Engineer: The target is ribosomal RNA large subunit methyltransferase H from Prochlorococcus marinus.

Target sequence: MLQSNRLAIYAIGKIKKLWIRDGINQYKKRMPELIINELKTFNLNNLRSNNNIIICLSEEGKQFNSVELCSLLLNFKNKKINFLIGDTDGVSSDIKEKSDLVLSLSPLTFPHELARLILIEQIYRAISISNNSPYHRS

Starting nanobody, numbered sequentially along the chain: EVQLQASGGGLVQPGGSLRLSCAASGITVSGAITSWYRQAPGKQREVVATIFTRGRTLYQDSVEGRFTISRDMAKNTVYLQMNSLKPEDTAVYFCNAWDFDDRIRQYWGQGTQVTVSS

Structure prediction before any mutation:
């Protein structure tokens, strides 16, 4: 089963829109061990270790569906997984090059605050799939 | 059709070395995340070593410093060099790949037995 204590979101900037912040908090309450850290810049030396995997979110990344995301995360169940998500300007090419995997949330373009809400919802959905929870309808 | 063909297992004495090979066809190892897993009798299958598409490697704590994962792009093959082998390393070893060329797909090779005993 996929456990939230092995997952983290590192994001550039704070959420300003109240309804997005409330949405993120609702999912965070369902995943109390999920780490969410808001940063000014990424420093991969601080985020990388021998026991973690860096997944960068970018429009240029590989696309996936929710079942595929769940399967990928379960494959590395003994490792911590750090999702990196940028602000309005996205994630720099240096960060993408140094990441272990670059994924795309959608072929559509979203405002960065909405993309962050989508990411936490998809993390929750992946956990729900791994637990056979009715939240995900197959 | 994607195939992962693992080989190189055998019987060795403690302190010995083995090199496992995983020959891939139908996928390119440079475009995949490839791993070696092992399963000892009565135990769960566990990841031992991983090499990511960009070449970063990760190891299980118990094998770090003794095992090295690598790949040969020309032969489309992933290797696990196992040095300073211990009886605790006795297991069936499997290669695994996550391919990202079309859809995210996972593939497993057949196992190869490694036995470390005096």
């Amino acid at each position: 089963m996929l456990q939230s204590n092995r997952l983290a979101i590192y994001a550039i900037g704070k959420i300003k829109k109240l309804w997005i912040r409330d949405g993120i908090n609702q999912y965070k309450k369902r995943m109390p061990e999920l780490i969410i850290n808001e940063l000014k810049t990424f420093n991969l030396n601080n985020l990388r270790s021998n026991n973690n995997i860096i997944i960068c979110l970018s429009e240029e990344g590989k696309q996936f569906n929710s079942v595929e995301l769940c399967s990928l995360l379960l494959n590395f169940k003994n490792k911590k997984i750090n999702f990196l998500i940028g602000d309005t300007d996205g994630v720099s090419s240096d960060i993408k090059e140094k990441s272990d995997l670059v994924l795309s949330l959608s072929p559509l373009t979203f405002p960065h605050e909405l993309a962050r809400l989508i990411l936490i919802e998809q993390i929750y959905r992946a956990i729900s799939i791994s637990n056979n929870s009715p939240y995900h309808r197959s | 059709e994607v195939q992962l063909q693992a080989s190189g297992g055998g019987l060795v004495q403690p302190g010995g070395s083995l090199r496992l090979s995983c020959a891939a066809s139908g996928i390119t190892v440079s475009g995949a995340i490839t791993s070696w897993y092992r399963q000892a009798p009565g135990k769960q299958r566990e990841v031992v070593a991983t090499i990511f598409t960009r070449g970063r490697t990760l190891y299980q704590d118990s094998v770090e410093g003794r095992f090295t994962i690598s790949r040969d792009m020309a032969k489309n093959t992933v290797y696990l060099q196992m040095n300073s082998l211990k009886p605790e390393d006795t297991a069936v070893y499997f290669c695994n790949a996550w391919d990202f060329d079309d859809r995210i797909r996972q593939y497993w090779g057949q196992g190869t037995q490694v036995t470390v005993s005096s």

Analyst: All the structures, and all the verdicts on whether binding improves, worsens or holds, are computed rather than measured.

Engineer: How does predicted affinity change with Arg56Ile+Ile104Leu in the binder?

Analyst: It falls sharply, and no reliable pose emerges. In the starting design, CDR2's Arg56 forms a salt bridge with target Asp100 and hydrogen bonds to the backbone of Ser49 and Asn52. Isoleucine's side chain can do neither, which is the likelier problem, though CDR3's Ile104, lying against target Phe64 and Glu68, changes too.

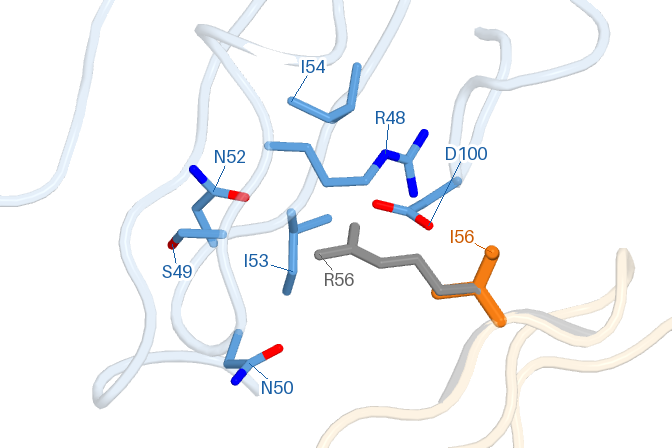
Arg56Ile overlaid on the earlier pose, with the old side chain gray, the new one orange and target residues, including Ser49, Asn52 and Asp100, blue. The close-ups each come from a single predicted structure, whose polar contacts are dashed; the description keeps to bonds found in a majority of the models.

Engineer: Should Phe52Met+Trp98Phe go into affinity maturation?

Analyst: Yes, predicted binding improves greatly, making this the best design so far. In CDR2, Met52 keeps its contact with target Asp100 and trades Ile53 for Phe76, which binder Ile33 now reaches too. In CDR3, Phe98 covers the same helical patch as tryptophan: target Ser71, Leu72 and Asn75. Flexible methionine and a smaller ring may settle in more easily, but neither can be credited alone.

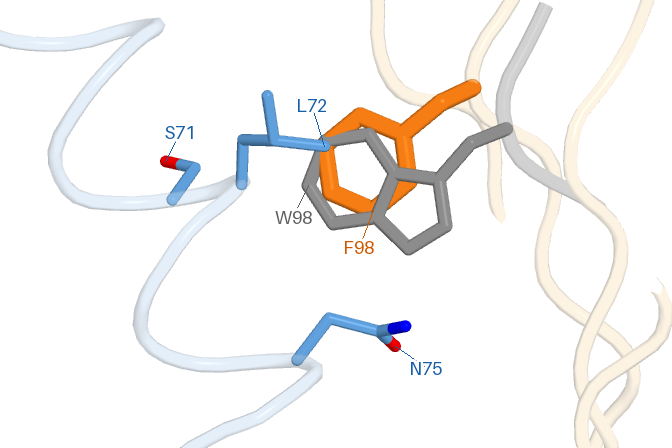
Trp98Phe beside target Ser71, Leu72 and Asn75.

Engineer: True or false: with Phe98Gln+Arg103Lys, the binder no longer binds as well as the best design so far.

Analyst: True, it is predicted to bind far less well. Gln98 hydrogen-bonds to target Asn75 and still touches Leu72, but no longer packs against Ser71. Further along CDR3, Arg103 has a salt bridge with target Glu68, whereas the shorter lysine only grazes it. Keeping the positive charge apparently doesn't guarantee keeping the bridge.

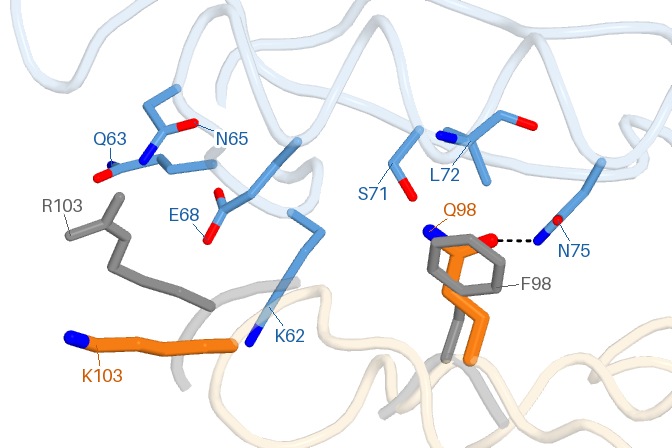
Phe98Gln+Arg103Lys with target Glu68, Ser71, Leu72 and Asn75.

Engineer: Does Arg56Tyr+Phe98Tyr+Arg103Leu leave binding intact?

Analyst: No, predicted binding is badly impaired, and the binder cannot be placed with confidence. The arginines pairing with target Asp100 and Glu68 both become neutral, while the ring against target Leu72 gains a hydroxyl. Losing those charge pairs is a plausible cause.

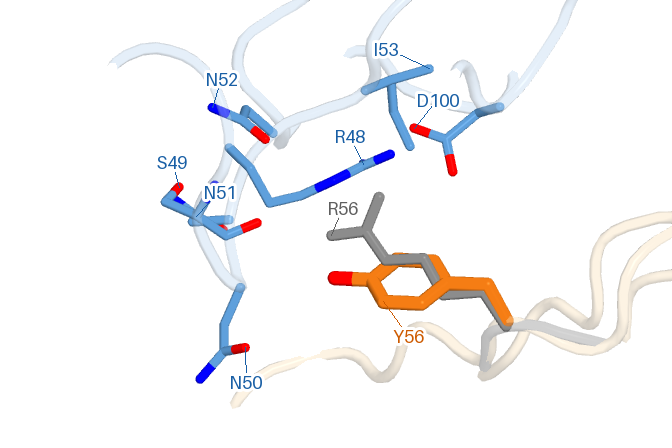
Arg56Tyr superimposed on the earlier pose, near target Arg48, Asn52 and Asp100.

Engineer: Would Arg54Leu+Ile104Leu tighten or loosen the grip?

Analyst: Loosen it, the predictions say. CDR2's Arg54 hydrogen-bonds to the backbone of target Lys96 and Ser99 and rests against Glu97. Leucine has no side-chain donor and hardly reaches that stretch. Leu104 keeps target Phe64 and Glu68 and adds Lys62, so the contacts point more toward position 54.

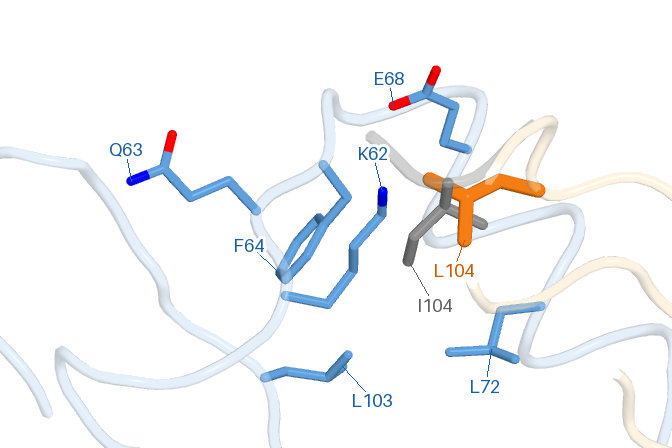
Ile104Leu among target Lys62, Phe64 and Glu68.

Engineer: Does Arg56Asn+Asp101Ser reduce binding?

Analyst: Yes, predicted binding drops. Asn56 manages a hydrogen bond to target Asp100, but the salt bridge and the backbone bonds to Ser49 and Asn52 disappear. CDR3's position 101 only brushes target Lys62 with either side chain. Asparagine seems too short, and lacks the charge, to do arginine's whole job.

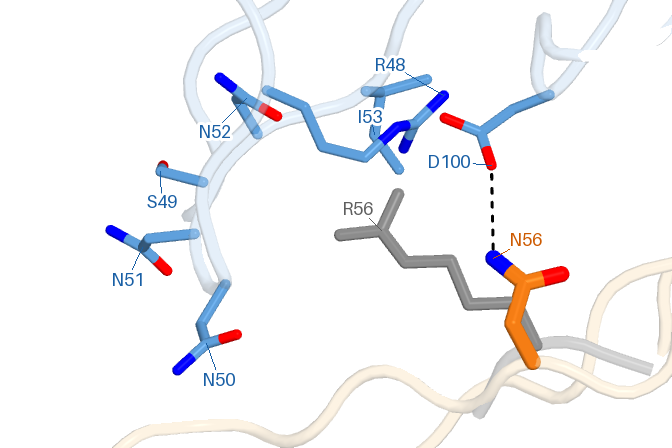
Arg56Asn near target Ser49, Asn52 and Asp100.

Engineer: What happens to predicted affinity with Arg54Asn+Phe98Tyr?

Analyst: It falls steeply. Asn54 bonds to target Asp100 instead of the Lys96 and Ser99 backbone. Tyr98 keeps phenylalanine's packing and adds hydrogen bonding to target Ser71, while binder Ile104 loses target Glu68. New hydrogen bonds need not pay, since polar groups give up water to form them, but either swap could be responsible.

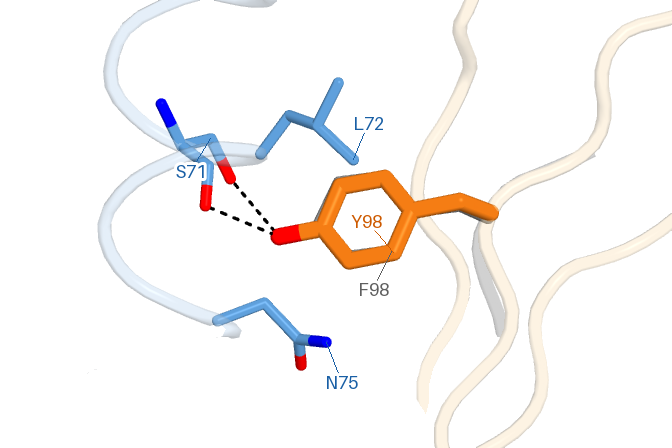
Phe98Tyr against target Ser71, Leu72 and Asn75.

Engineer: Is Ile33Leu+Arg54Lys worth taking into maturation?

Analyst: Yes, it is predicted to boost binding and becomes the best design so far. Lys54 retains the backbone bonds to target Lys96 and Ser99 and adds Glu97's, suggesting that a long, positive donor suits this site. In CDR1, Leu33 stays on target Phe76 but leaves Leu101, which binder Met52 now contacts. The swaps' separate shares are unknown.

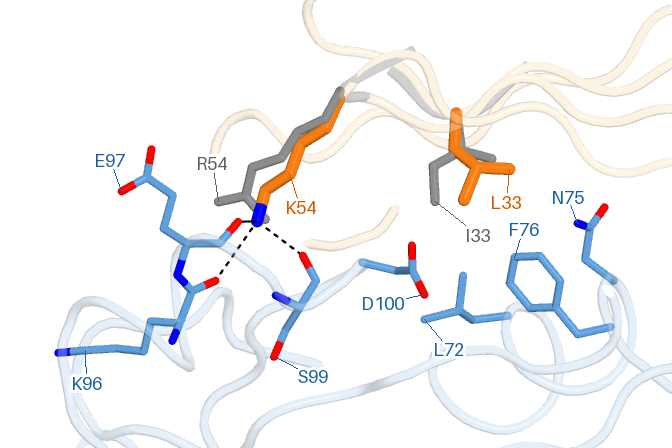
Ile33Leu+Arg54Lys with target Phe76, Lys96, Glu97 and Ser99.

Engineer: True or false: Ser35Leu+Met52Asn weakens binding.

Analyst: True, and heavily so in the prediction, which finds no dependable pose. CDR1's small Ser35 hydrogen-bonds to target Asn75, which leucine's side chain cannot do. Met52 lies against target Phe76, Asp100 and Leu101, a largely oily patch that probably suits short, polar asparagine poorly.

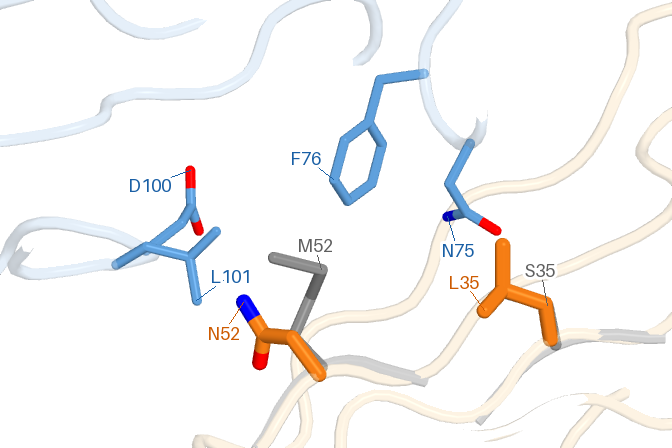
Ser35Leu+Met52Asn placed on the earlier pose, by target Asn75, Phe76, Asp100 and Leu101.

Engineer: Does binding survive Leu33Glu+Ser35Tyr+Phe98Ser?

Analyst: No, predicted binding suffers severely, with no trustworthy pose. Glu33 would put a charge against target Phe76, Tyr35 would bring bulk where serine bonds to target Asn75, and Ser98 would remove the ring covering target Leu72. Any of these could contribute.

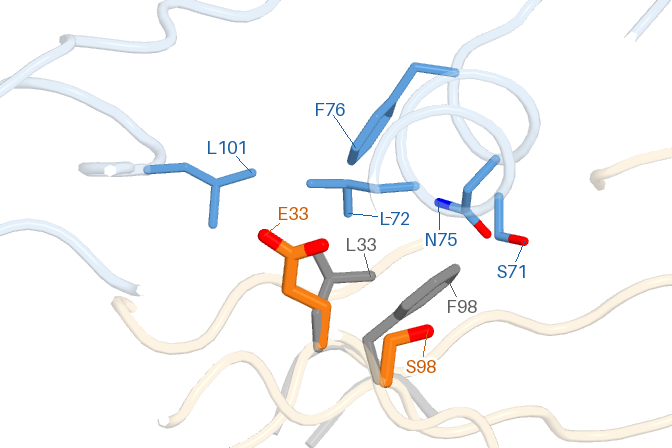
Leu33Glu and Phe98Ser overlaid on the earlier pose, with target Leu72, Asn75 and Phe76.

Engineer: Is the grip tighter or looser with Gly31Asp+Lys54Arg+Asp101Ser?

Analyst: Tighter in the prediction, so this is now the best design so far. Arg54 keeps lysine's backbone bonds and packs against target Glu97 again. Ser101 makes the same backbone bond to target Lys62 as aspartate, and CDR1's position 31 has no lasting contact before or after. Elsewhere, binder Arg56 gains target Asn50, Phe100 gains Leu72 and Arg103 gains Gln63, while Tyr59 loses its bond to Lys79. The benefit may be spread across these adjustments.

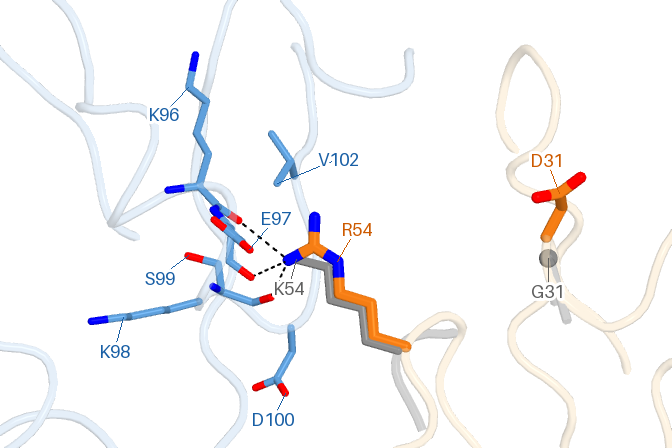
Lys54Arg and Gly31Asp, with target Lys96, Glu97 and Ser99.

Engineer: Does Leu33Phe+Phe98Trp cost any binding?

Analyst: Yes, a great deal is predicted to go. Phe33 extends beyond target Phe76 to Asp100 and Leu101, and Trp98 adds a hydrogen bond to target Asn75. However, binder Ser35 and Thr50 lose their bonds to Asn75, and Met52 loses target Phe76. The larger rings seem to crowd out their neighbours.

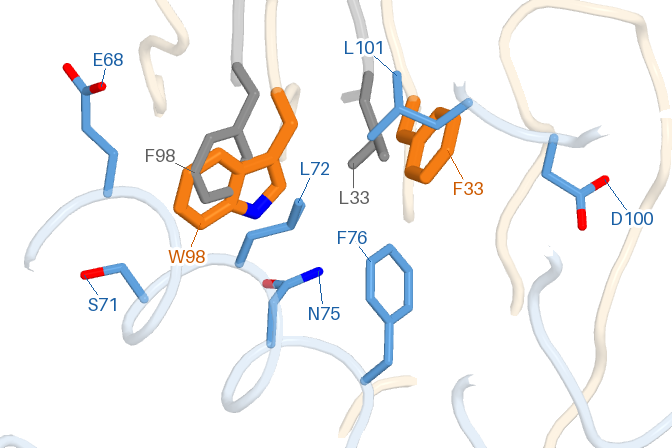
Leu33Phe+Phe98Trp beside target Leu72, Asn75, Phe76 and Leu101.

Engineer: Which way does predicted affinity move with Tyr59His+Ser101Arg?

Analyst: It falls. In CDR2, His59 makes a backbone bond to target Lys79, which tyrosine only skims. Arg101, though, loses serine's backbone bond to target Lys62 and scarcely touches it. A positive charge near that lysine may be unwelcome, although the swaps aren't separated.

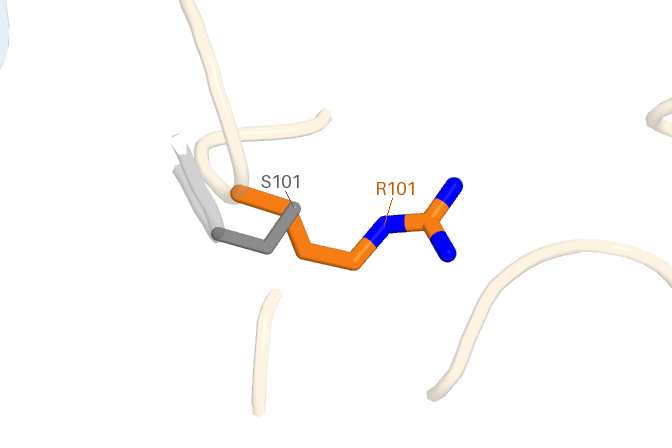
Ser101Arg, with no target residue close enough to be drawn.

Engineer: Should maturation include Thr50Gln+Ile104Leu?

Analyst: No, it is predicted to undermine binding. CDR2's Thr50 hydrogen-bonds to the side chain of target Asn75, whereas the longer glutamine bonds to its backbone. Leu104 keeps target Gln63 and Phe64 and trades Lys62 for Glu68 and Leu72, while binder Phe100 loses Leu72. Leucine may displace that ring, but the contacts offer no clear explanation.

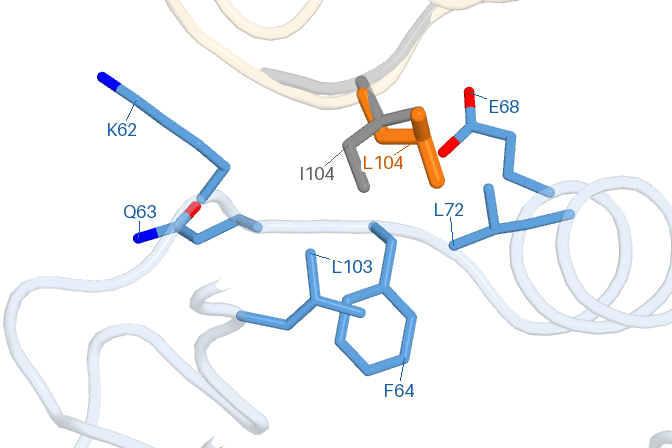
Ile104Leu near target Gln63, Phe64, Glu68 and Leu72.

Engineer: True or false: Ser101Gly+Arg103Tyr binds less well than the best design so far.

Analyst: True, as modelled. Gly101 preserves the backbone bond to target Lys62. Tyr103 still meets target Gln63 but gives up arginine's contact with Phe64 and salt bridge with Glu68, and binder Phe100 comes off target Leu72. The missing charge pair is a likely cause, though glycine could also loosen the loop.

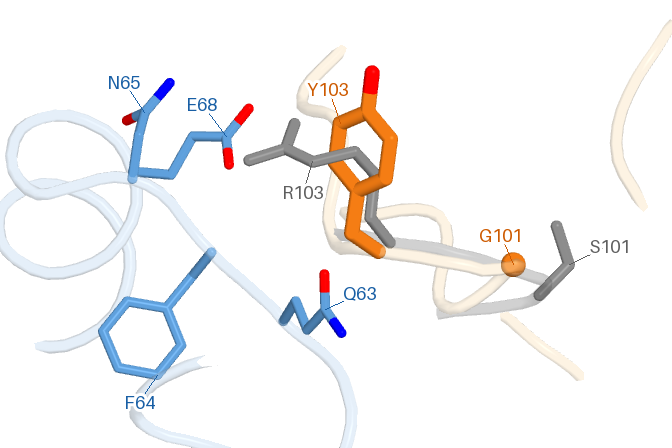
Ser101Gly+Arg103Tyr with target Gln63, Phe64 and Glu68.

Engineer: Does Arg56Ser+Ser101Met preserve binding?

Analyst: No, predicted binding deteriorates greatly, and the pose is uncertain. Serine is neutral and probably too short to link target Asp100 with the backbone of Ser49, Asn50 and Asn52, as Arg56 does. Met101 adds bulk where serine bonds to target Lys62 through the backbone, and its own effect is unknown.

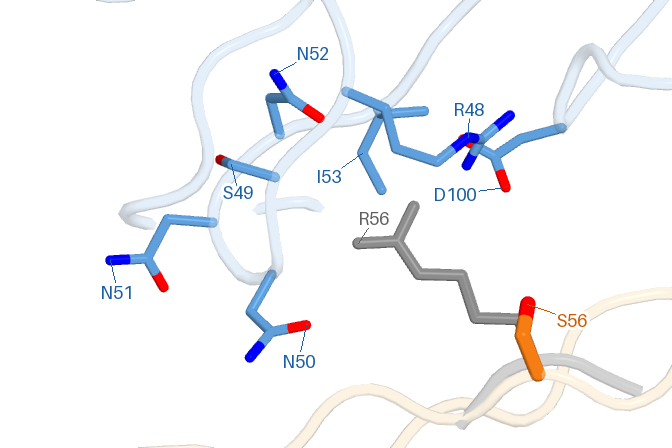
Arg56Ser superimposed on the earlier pose, near target Ser49, Asn50, Asn52 and Asp100.

Engineer: Would Arg56Leu+Ile104Arg strengthen or weaken the hold?

Analyst: Weaken it greatly, by the predictions, leaving no convincing pose. Leu56 offers neither a charge for target Asp100 nor side-chain donors for the nearby loop. Arg104 puts a positive charge where isoleucine packs against target Phe64 and Lys62. Both look like poor chemical matches.

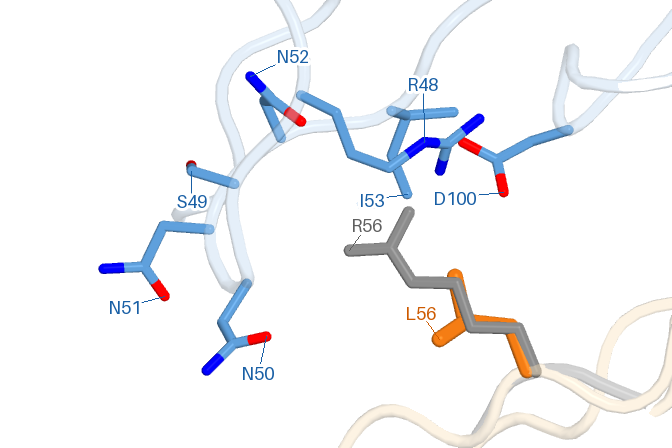
Arg56Leu placed on the earlier pose, by target Ser49, Asn52 and Asp100.

Engineer: Which design is best overall?

Analyst: The one carrying Gly31Asp+Ile33Leu+Phe52Met+Trp98Phe+Asp101Ser, with position 54 back to arginine. It is predicted to bind far better than the start, through a confidently modelled interface.

Final sequence: EVQLQASGGGLVQPGGSLRLSCAASGITVSDALTSWYRQAPGKQREVVATIMTRGRTLYQDSVEGRFTISRDMAKNTVYLQMNSLKPEDTAVYFCNAFDFSDRIRQYWGQGTQVTVSS

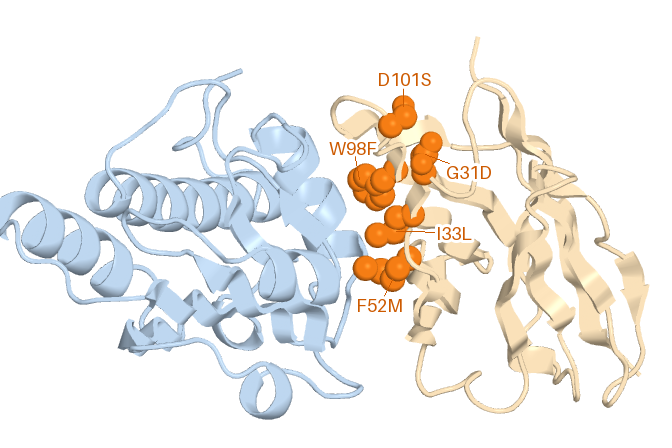
The whole final complex, with the target pale blue, the binder pale orange and side chains that differ from the start as orange spheres.

Engineer: What does this target want from a binder?

Analyst: The predictions favor long, positive side chains around a closely fitted hydrophobic centre. Binder Arg56 pairs with target Asp100 and bonds to the neighbouring loop's backbone, despite the like charge of Arg48 nearby. Binder Arg103 pairs with target Glu68, and arginine or lysine at binder position 54 reaches the backbone of target Lys96, Glu97 and Ser99.

In the centre, they favor binder Leu33, Met52 and Leu58 against target Phe76, Phe98 and Phe100 against target Leu72, and Ile104 against target Phe64. Binder Ser35, Tyr37 and Thr50 supply hydrogen bonds to target Asn75, and Ser101 a backbone bond to target Lys62.

They disfavor candidates that replace binder Arg56 or Arg103, put short or oily residues at 54, make 33, 52 or 98 polar, or add bulk at 33, 35, 50 or 98. Since swaps always come in combination, these preferences are inferences, and extra contacts alone do not mean better predicted binding.